Scientist: The target is an N-acetyltransferase from an Acholeplasmataceae bacterium, and the binder is a nanobody.
Target sequence: MIKIQHQMISYELDEKVVGFITFPLIKDGVVNINQTFTHTSHRGKGIAKELMDALYIHLKENNLKAVLNCSYAVKYFERYEEKKDVLA
Starting binder sequence: EVQLLESGGGLVQPGGSLRLSCAASGRILRIYHMAWFRQAPGKERELVSEINNDGSTYYADSVKGRFTISRDNSKNTLYLQMNSLKPEDTAVYYCNAKIWSEGLLWNYWGQGTLVTVSS

Structure prediction before any mutation:
């Protein structure tokens, strides 16, 4: 299950956190996507992509823009260039 | 076994202050995220404040300016300083943390501590 908080989106299986992305607000309407994590037992299963896809929707729905400060997020938006509309 | 234990709740008059603590104990390698939630009778649990491992903080609008979240990594303890308390702050306050322990990352909840703001 994906859970979205104000500074973190996480993929949780009951009490186990198998992945997360942090995106603290750095000024009005702009978040910093600055950390990603995927547990080694779940790497290669698309957890990070599912989290970023959900985060993209969250940013769109809340009129938020993002700056990128983690390597996975940079690669994600390089691959999915159509989603760069949320980048600040 | 990791456990979260909240303390510092109690009865206080409007305008008063309380400091909540949440001590994490057990085999803790790293704490990635900590938060305070609260639940008033008949309401859903709501996020009050959170702090990431880089120190970034968030406050709900209803508490911004009155509450301060902090953490002491040397003691694995989360704090919530609550000033200018109002009757609408009455709730059970829960500590939540995402903690790496024994090769896994888990989402832990405390048992809660009751805060009552009343004349």
């Amino acid at each position: 299950m994906i859970k979205i908080q104000h500074q973190m989106i996480s993929y949780e299986l009951d009490e186990k956190v198998v992945g997360f992305i942090t995106f603290p607000l750095i000024k009005d309407g702009v978040v910093n996507i600055n950390q990603t994590f995927t547990h080694t037992s779940h790497r290669g299963k698309g957890i990070a992509k599912e989290l970023m896809d959900a985060l993209y929707i969250h940013l769109k729905e809340n009129n938020l823009k993002a700056v990128l400060n983690c390597s996975y997020a940079v690669k994600y938006f390089e691959r999915y260039e159509e989603k760069k509309d949320v980048l600040a | 076994e990791v456990q979260l234990l909240e303390s510092g709740g109690g009865l206080v008059q409007p305008g008063g202050s309380l400091r909540l603590s949440c001590a994490a104990s057990g085999r803790i390698l790293r704490i990635y995220h900590m938060a305070w939630f609260r639940q008033a009778p008949g309401k859903e649990r709501e996020l009050v404040s959170e702090i990431n491992n880089d120190g970034s903080t968030y406050y709900a609008d209803s508490v911004k300016g009155r509450f301060t979240i902090s953490r002491d990594n040397s003691k694995n303890t989360l704090y919530l300083q609550m000033n200018s308390l109002k009757p609408e702050d009455t709730a059970v306050y829960y500590c939540n943390a995402k903690i790496w322990s024994e090769g896994l990352l888990w989402n832990y909840w405390g048992q809660g501590t009751l805060v009552t703001v009343s004349s």
Everything we discuss here, structures and binding outcomes alike, is a computational prediction, and none of it was measured in an assay.

Scientist: The first variant has one edit, K98H, in the binder's CDR3, counting residues sequentially along the chain. Following K98H, how does the binder compare with the reference, here the starting design, in its predicted binding to the target?

Colleague: It is predicted to bind worse than the reference, so the starting design stays. In the reference, K98 forms a salt bridge with the target's E12, hydrogen-bonds to Q5 and packs against M8 and V17. The model doesn't place H98 reliably, so its new contacts can't be read. A likely reason is charge: lysine is positive and suits the acidic E12, whereas histidine is mostly neutral at ordinary pH.

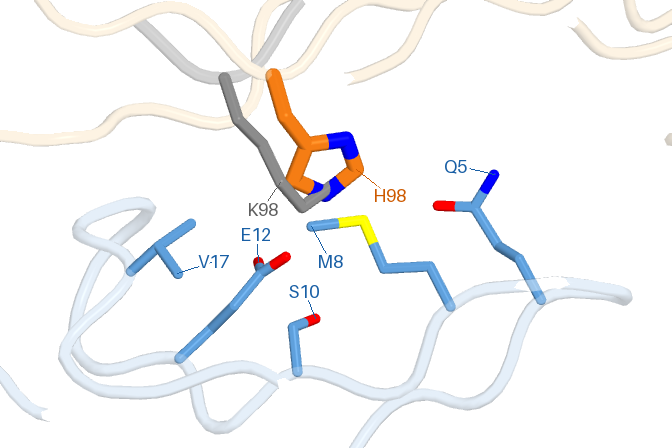
Close-up of K98H, with the old side chain gray, the new one orange and the target's Q5, M8, S10, E12 and V17 blue. Here and below, any dashes link polar atoms that lie close in one sampled model; the discussion ignores those that don't recur across predictions.

Scientist: Next is T57I, in CDR2. What happens to predicted affinity for the target when T57I is introduced into the binder?

Colleague: Predicted affinity rises, and the T57I variant becomes the reference. Residue 57 itself changes little at the interface: threonine only grazes the target's Q7, and so does isoleucine. The visible difference is at the binder's N52, also in CDR2, which now hydrogen-bonds to Q7 at both its side chain and its backbone. The benefit may therefore be indirect, with the edit favoring a loop arrangement that lets N52 engage Q7, though the contacts can't prove that.

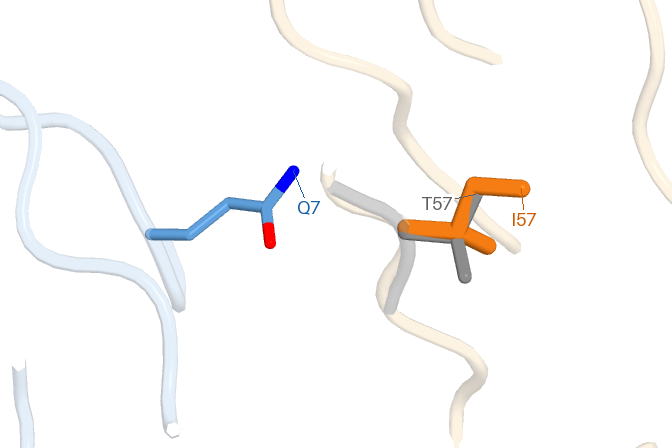
Close-up of T57I beside the target's Q7.

Scientist: Staying in CDR2, the next variant carries Y58N. Does Y58N improve complementarity at the interface with the target?

Colleague: No, binding is predicted to worsen, and by a large margin. The reference keeps Y58, which hydrogen-bonds to the target's H6 and packs over H6 and Q7. N58 has no dependable position in the model. Asparagine is polar but much smaller and has no aromatic ring, so it probably can't replace the surface that tyrosine lays over those two residues.

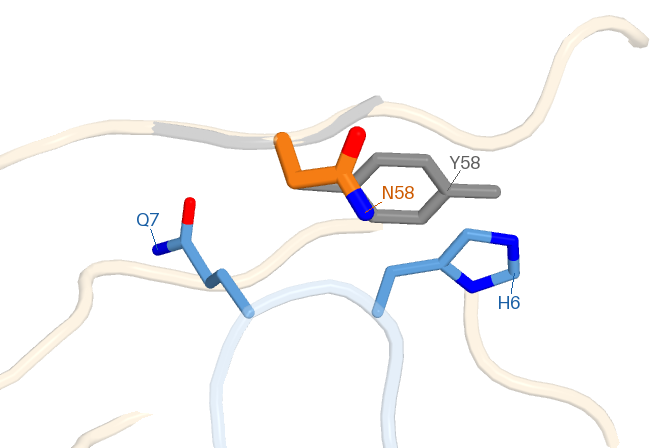
Close-up of Y58N, the variant laid onto the earlier design's pose, with the target's H6 and Q7.

Scientist: Now two CDR3 edits together, E102D/L104M. Is E102D/L104M likely to hurt the interaction with the target?

Colleague: No, the prediction is that it should actually help, and this variant becomes the reference. Residue 102 has no steady contact with the target as glutamate or as aspartate, and its negative charge is kept. At 104, leucine packs on the target's H39, while methionine packs on both H39 and K16. Methionine's longer, flexible side chain may account for the added reach. Because the edits came together, the gain can't be assigned to either one.

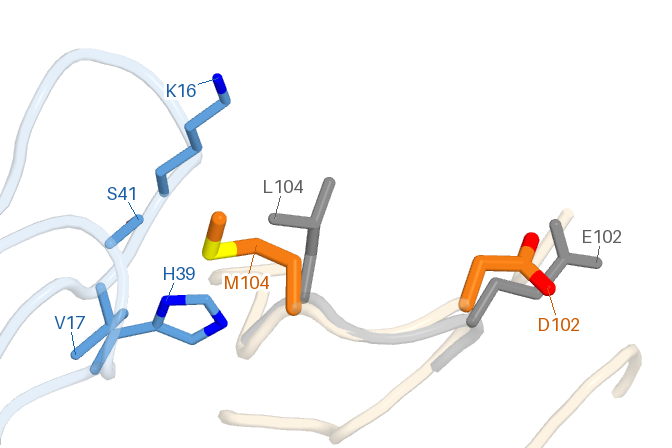
Close-up of L104M and E102D, with the target's K16, V17, H39 and S41.

Scientist: The next variant pairs I57P in CDR2 with L105M in CDR3. Following I57P/L105M, how does the binder compare with the reference in its predicted binding?

Colleague: It is predicted to bind far worse, so the reference is unchanged. I57 only grazes Q7. L105 does much more: its backbone pairs with the backbone of the target's V17, and its side chain packs among V17, F20 and F37, a greasy patch. Neither P57 nor M105 is placed with confidence. Proline restricts the backbone, which could disturb CDR2, but this pair can't show which edit does the damage.

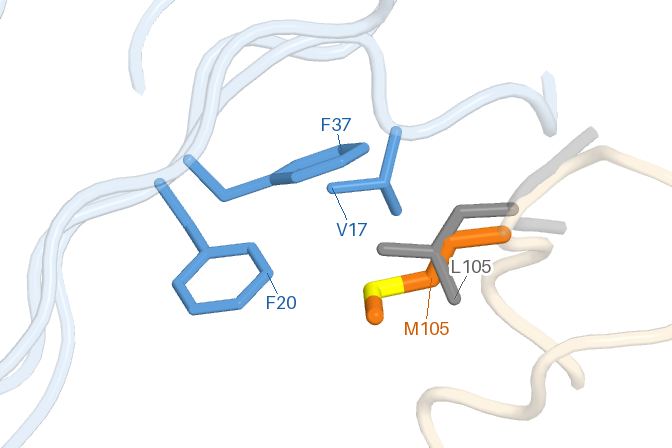
Close-up of L105M, with the target's V17, F20 and F37.

Scientist: Then L105F, by itself. What happens to predicted affinity for the target when L105F is introduced?

Colleague: Predicted affinity falls sharply, and the reference stands. Here the contact list is no guide: F105 keeps the backbone pairing with V17 and still packs on V17, F20 and F37, just as L105 does. Phenylalanine is bulkier and flatter than leucine, so it may fit the same patch less comfortably, but that is a guess the contacts neither confirm nor exclude.

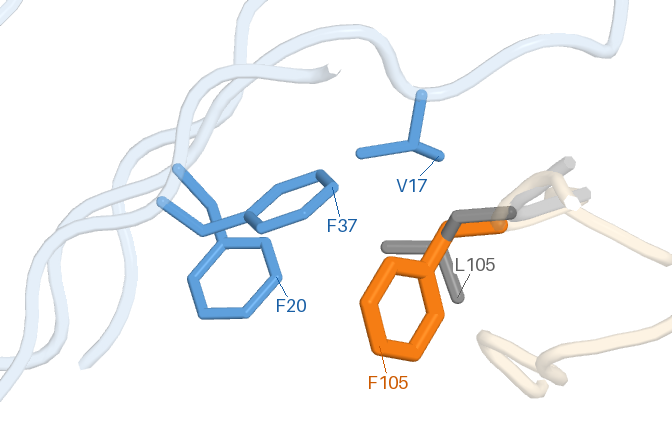
Close-up of L105F, with the target's V17, F20 and F37.

Scientist: Back to position 104 in CDR3, where the reference now has methionine. Does M104G improve complementarity at the interface?

Colleague: No, binding is predicted to worsen. M104 packs on the target's K16 and H39. G104 makes only slight contact with H39 and none with K16. Glycine has no side chain beyond a hydrogen, so the simplest inference is that the lost packing costs binding.

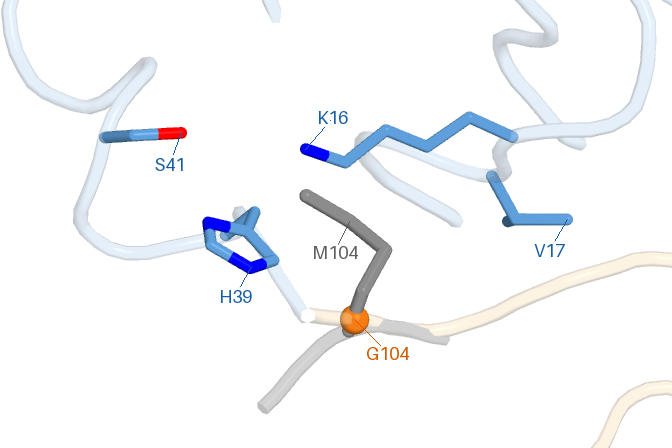
Close-up of M104G, with the target's K16, V17, H39 and S41.

Scientist: Another pair: N53E in CDR2 and G103S in CDR3. Is N53E/G103S likely to hurt the interaction with the target?

Colleague: No, it is predicted to help, and this variant becomes the reference. N53 merely skims the target's Q35, while E53 hydrogen-bonds to it. The longer glutamate side chain plausibly makes that reach possible. At 103, the backbone hydrogen bond to the target's H39 is present with glycine and with serine alike. One contact is lost elsewhere, a hydrogen bond from the binder's H33 to Q5. The new bond at 53 is suggestive, but the two edits were not separated.

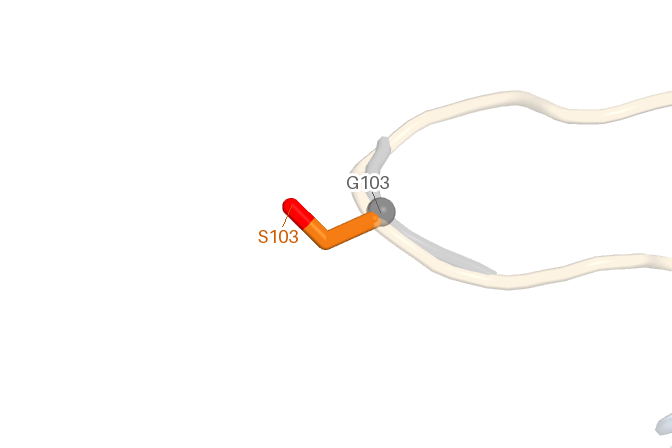
Close-up of G103S, with no target residue close enough to be drawn.

Scientist: The next variant joins Y58R in CDR2 with N107H in CDR3. Following Y58R/N107H, how does the binder compare with the reference in its predicted binding?

Colleague: It is predicted to bind far worse, so the reference holds. Y58 still supplies the hydrogen bond to H6 and the packing on H6 and Q7, while N107 pairs backbone to backbone with the target's E15. The model gives no trustworthy placement for R58 or H107. Arginine is long and charged and lacks tyrosine's ring, which may suit H6 and Q7 poorly, but N107H could share the blame.

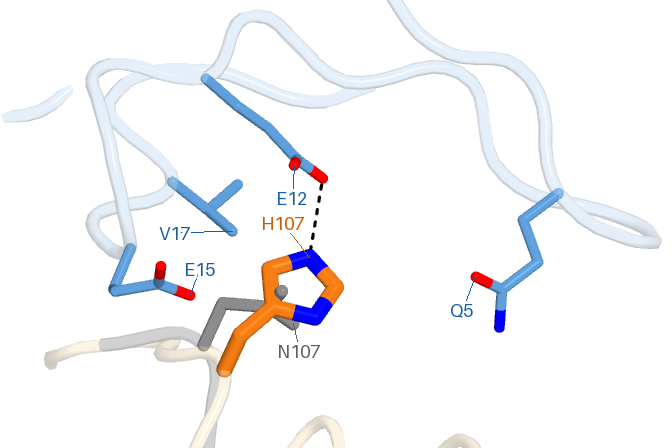
Close-up of N107H, with the target's Q5, E12, E15 and V17.

Scientist: Now Y32T in CDR1 together with I57V in CDR2. What happens to predicted affinity when Y32T/I57V is introduced?

Colleague: Predicted affinity falls by a large margin, and the reference remains. Y32 packs on the target's F20, and T32 has no steady contact. V57 grazes Q7 much as I57 does. Elsewhere, N52 loses its hydrogen bonds to Q7 and E53 loses its bond to Q35, while K98 gains one to Q5 and N107 gains one to E12. Losing an aromatic ring opposite F20 is a plausible cost, but the pair leaves the shares open.

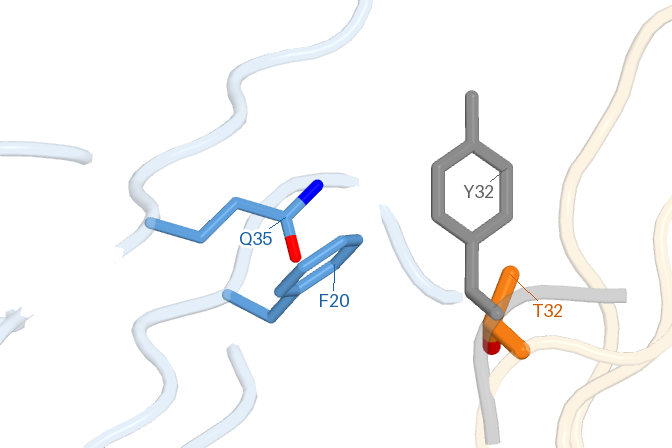
Close-up of Y32T, with the target's F20 and Q35.

Scientist: A single CDR2 edit next, I51M. Does I51M improve complementarity at the interface?

Colleague: No, binding is predicted to be essentially unchanged, and the reference is kept. Both I51 and M51 touch the target's Q7 only lightly. Swapping one nonpolar side chain for another of similar size, where there is so little contact, would be expected to matter little.

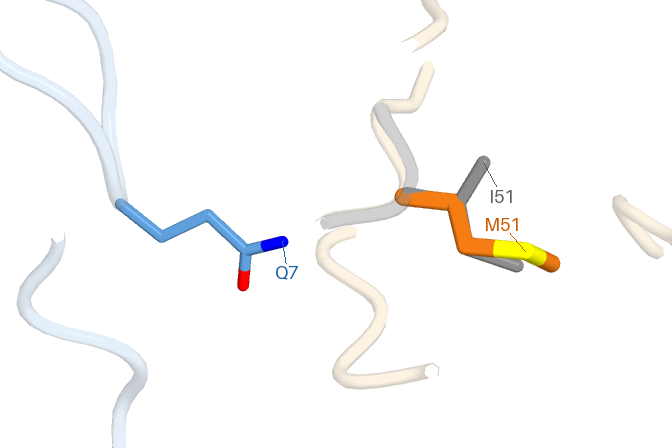
Close-up of I51M beside the target's Q7.

Scientist: Two CDR3 edits now, K98W/S103T. Is K98W/S103T likely to hurt the interaction with the target?

Colleague: Yes, it is predicted to hurt it badly, so the reference is retained. In the reference, K98 packs on M8 and V17 and holds the salt bridge with E12, and the backbone of S103 hydrogen-bonds to H39. W98 and T103 both lack a confident placement. Tryptophan can pack but has no charge to offer E12, which may be the problem, though this variant alone can't separate the two edits.

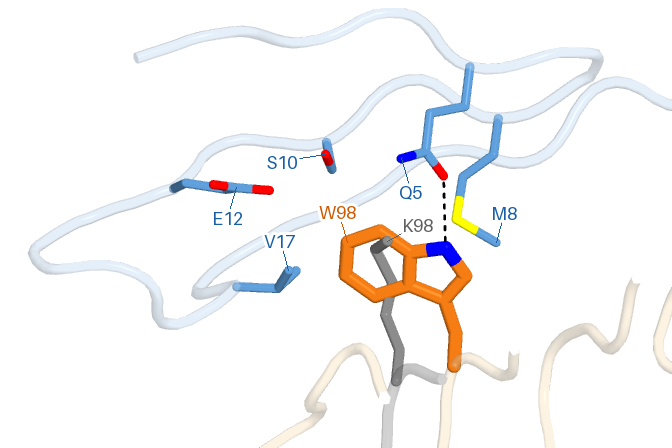
Close-up of K98W, with the target's Q5, M8, S10, E12 and V17.

Scientist: Next, S56T in CDR2 with S103P in CDR3. Following S56T/S103P, how does the binder compare with the reference in its predicted binding?

Colleague: It is predicted to bind far worse, and the reference doesn't change. Yet both positions keep their listed contacts: residue 56 has its backbone hydrogen bond to Q7 and its packing on P24, and residue 103 has its backbone bond to H39. Elsewhere, Y58 stops packing on Q7 and N107 begins packing on E15. Those shifts hardly explain so large a drop, and neither edit can be singled out.

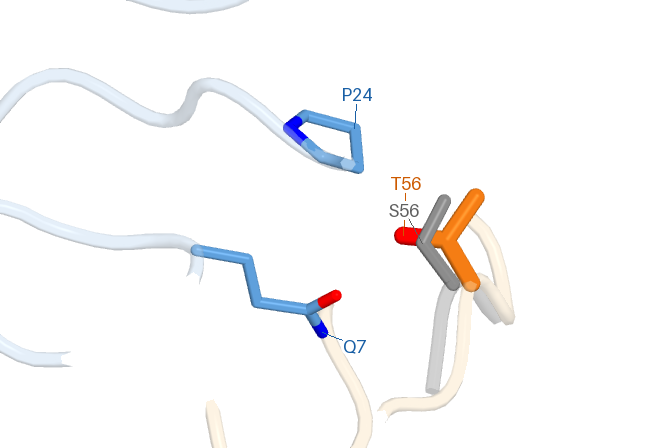
Close-up of S56T, with the target's Q7 and P24.

Scientist: Then Y58H in CDR2 with M104S in CDR3. What happens to predicted affinity when Y58H/M104S is introduced?

Colleague: Predicted affinity falls, so the reference stays. H58 still packs on H6 and Q7 but loses the hydrogen bond to H6. S104 has only faint contact with K16 and H39, where M104 packs on both. The binder's L47, in the framework, picks up packing on H6. Serine is small and polar, so weaker packing at 104 is a reasonable part of the explanation, alongside the bond lost at 58.

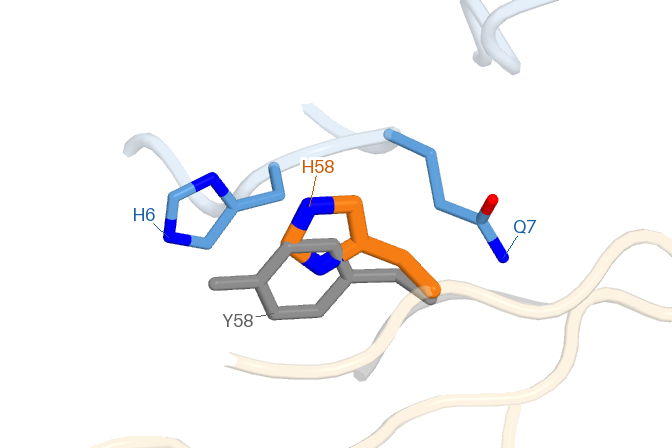
Close-up of Y58H, with the target's H6 and Q7.

Scientist: Now K98W without a partner. Does K98W improve complementarity at the interface?

Colleague: No, binding is predicted to worsen greatly, and the reference stands. This isolates the edit: tryptophan at 98 is enough to cause a large predicted loss without any change at 103. W98 again can't be placed reliably. The inference about charge gains support, since the salt bridge from K98 to E12 is something tryptophan cannot form.

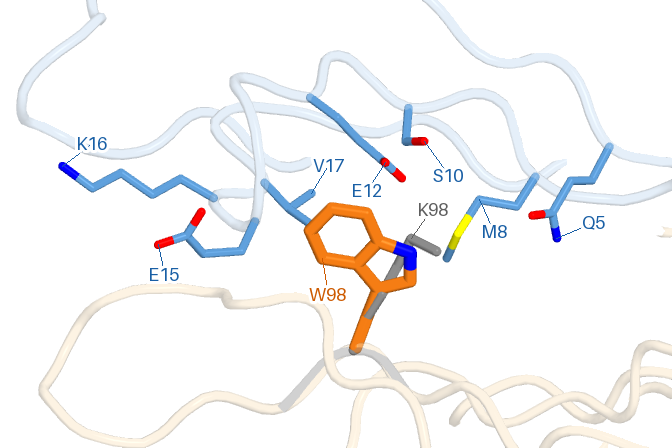
Close-up of K98W, the variant laid onto the earlier design's pose, with the target's Q5, M8, S10, E12, E15, K16 and V17.

Scientist: Two CDR2 edits follow, S56D/Y58R. Is S56D/Y58R likely to hurt the interaction with the target?

Colleague: Yes, it is predicted to hurt it severely, so the reference is kept. D56 hydrogen-bonds to Q7 through its side chain, but the backbone bond and the packing on P24 are gone. R58 packs on H6 only, without tyrosine's hydrogen bond or its cover over Q7. Nearby, E50 loses its bonds to Q5 and to the backbone of Q7. Some new packing appears around Y32, H33 and E50, evidently without compensating. The edits' separate effects remain unknown.

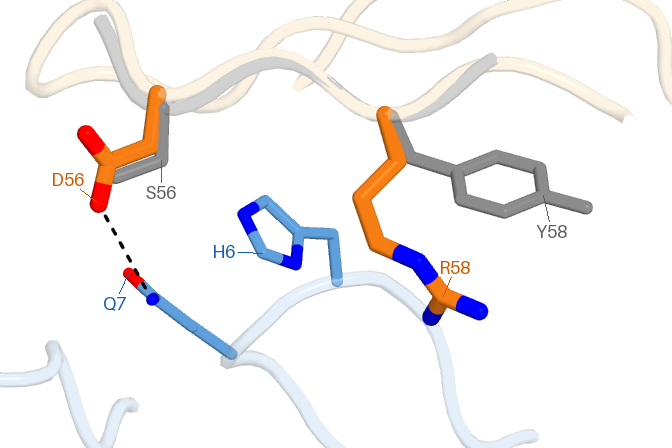
Close-up of S56D and Y58R, the old binder laid onto the new pose, with the target's H6 and Q7.

Scientist: Position 98 in CDR3 again, this time K98N. Following K98N, how does the binder compare with the reference in its predicted binding?

Colleague: It is predicted to bind far worse, and the reference is unchanged. N98 makes only light contact with M8 and V17, and the salt bridge with E12 disappears. Y58 also loses its hydrogen bond to H6. Asparagine is shorter than lysine and uncharged, so it likely gives up both the packing and the charge pairing.

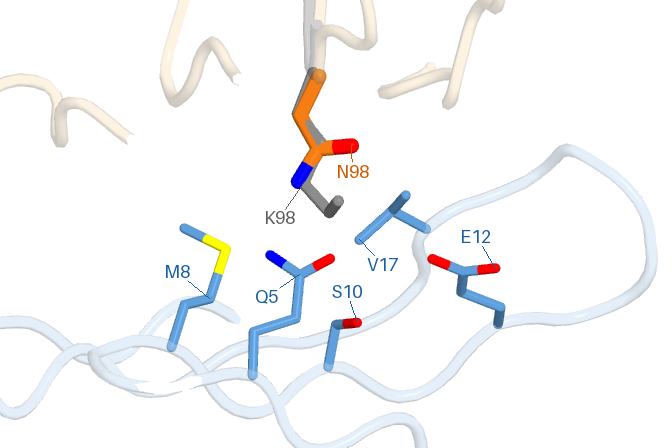
Close-up of K98N, with the target's Q5, M8, S10, E12 and V17.

Scientist: Further along CDR3 there is W106H. What happens to predicted affinity when W106H is introduced?

Colleague: Predicted affinity falls, and the reference remains. W106 packs on the target's E15 and K16, whereas H106 packs on K16 alone. M104 gains packing on V18, but that doesn't rescue the variant. Histidine's ring is smaller than tryptophan's, so reduced coverage is the likely cost.

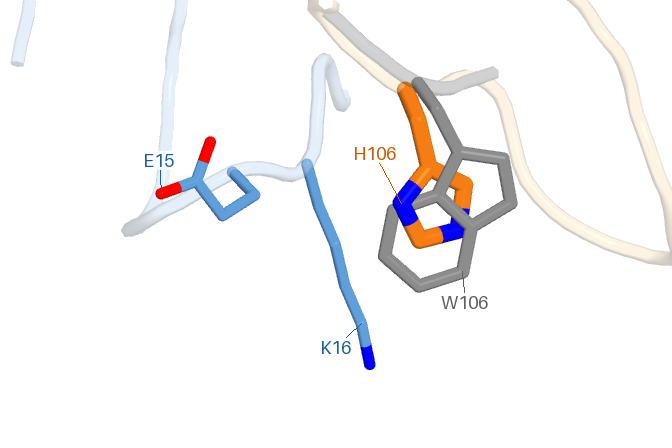
Close-up of W106H, with the target's E15 and K16.

Scientist: And S56Y, in CDR2. Does S56Y improve complementarity at the interface?

Colleague: No, binding is predicted to worsen, so the reference is retained. The contacts would suggest otherwise: Y56 keeps the backbone hydrogen bond to Q7 and the packing on P24, and adds packing on I26. Tyrosine is far bulkier than serine and may be awkward to accommodate there, but nothing listed shows it.

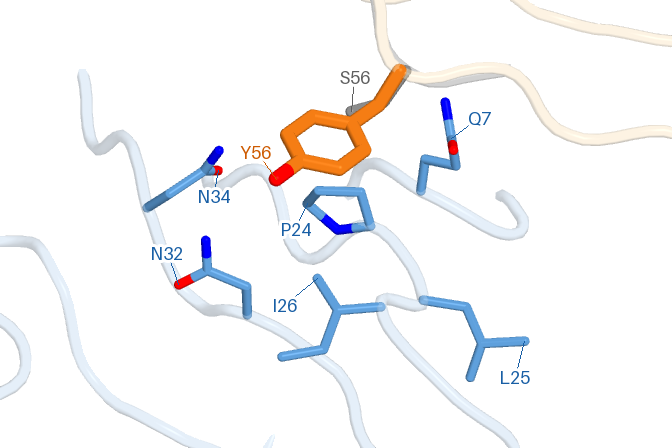
Close-up of S56Y, with the target's Q7, P24, L25, I26, N32 and N34.

Scientist: Which design is the overall best, then?

Colleague: The one carrying T57I, E102D, L104M, N53E and G103S. It is predicted to bind far better than the starting design, with a confidently modelled interface.
Final binder sequence: EVQLLESGGGLVQPGGSLRLSCAASGRILRIYHMAWFRQAPGKERELVSEINEDGSIYYADSVKGRFTISRDNSKNTLYLQMNSLKPEDTAVYYCNAKIWSDSMLWNYWGQGTLVTVSS

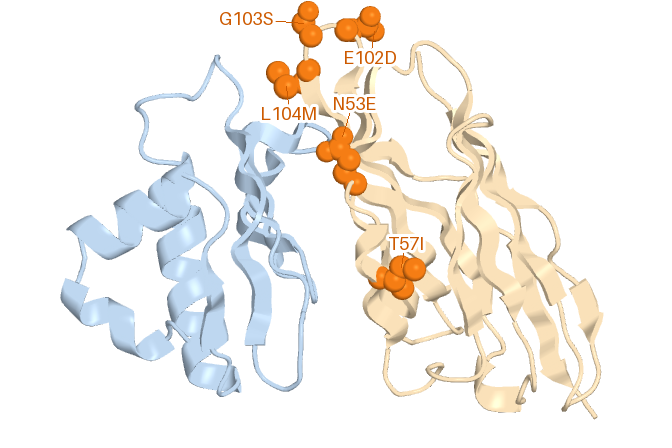
The whole final complex, target pale blue and binder pale orange, with the side chains that differ from the start shown as orange spheres.

Scientist: What does this target want from a binder?

Colleague: The predictions favor a positive charge at 98, where lysine meets E12 and packs on M8 and V17. Histidine, asparagine and tryptophan all fare worse there. They also favor tyrosine at 58, whose ring and hydrogen bond serve H6 and Q7. Asparagine alone is costly, and arginine and histidine appear only in losing pairs.

For the greasy patch of V17, F20 and F37, leucine at 105 is the best choice tried. Phenylalanine loses heavily despite equal contacts, and methionine was tested only beside a proline. Y32 probably helps by covering F20, though its one replacement also came in a pair.

Along K16 and H39, position 104 wants a long nonpolar side chain such as methionine. Glycine is worse, and serine sits in a losing pair. At 106, broad tryptophan beats histidine over E15 and K16.

In CDR2, isoleucine is favored over threonine at 57, and glutamate at 53 looks useful for reaching Q35, though it arrived with G103S. Keep serine at 56: tyrosine is worse there, and threonine and aspartate appear only in losing pairs. Position 51 tolerates a nonpolar swap. E50, N52, D54 and W100 also make contacts, but no edit tests them.

Above all, avoid removing the charge at 98 or trimming the packing side chains, and don't trust contact counts alone: L105F and S56Y keep their contacts and are still predicted to bind worse.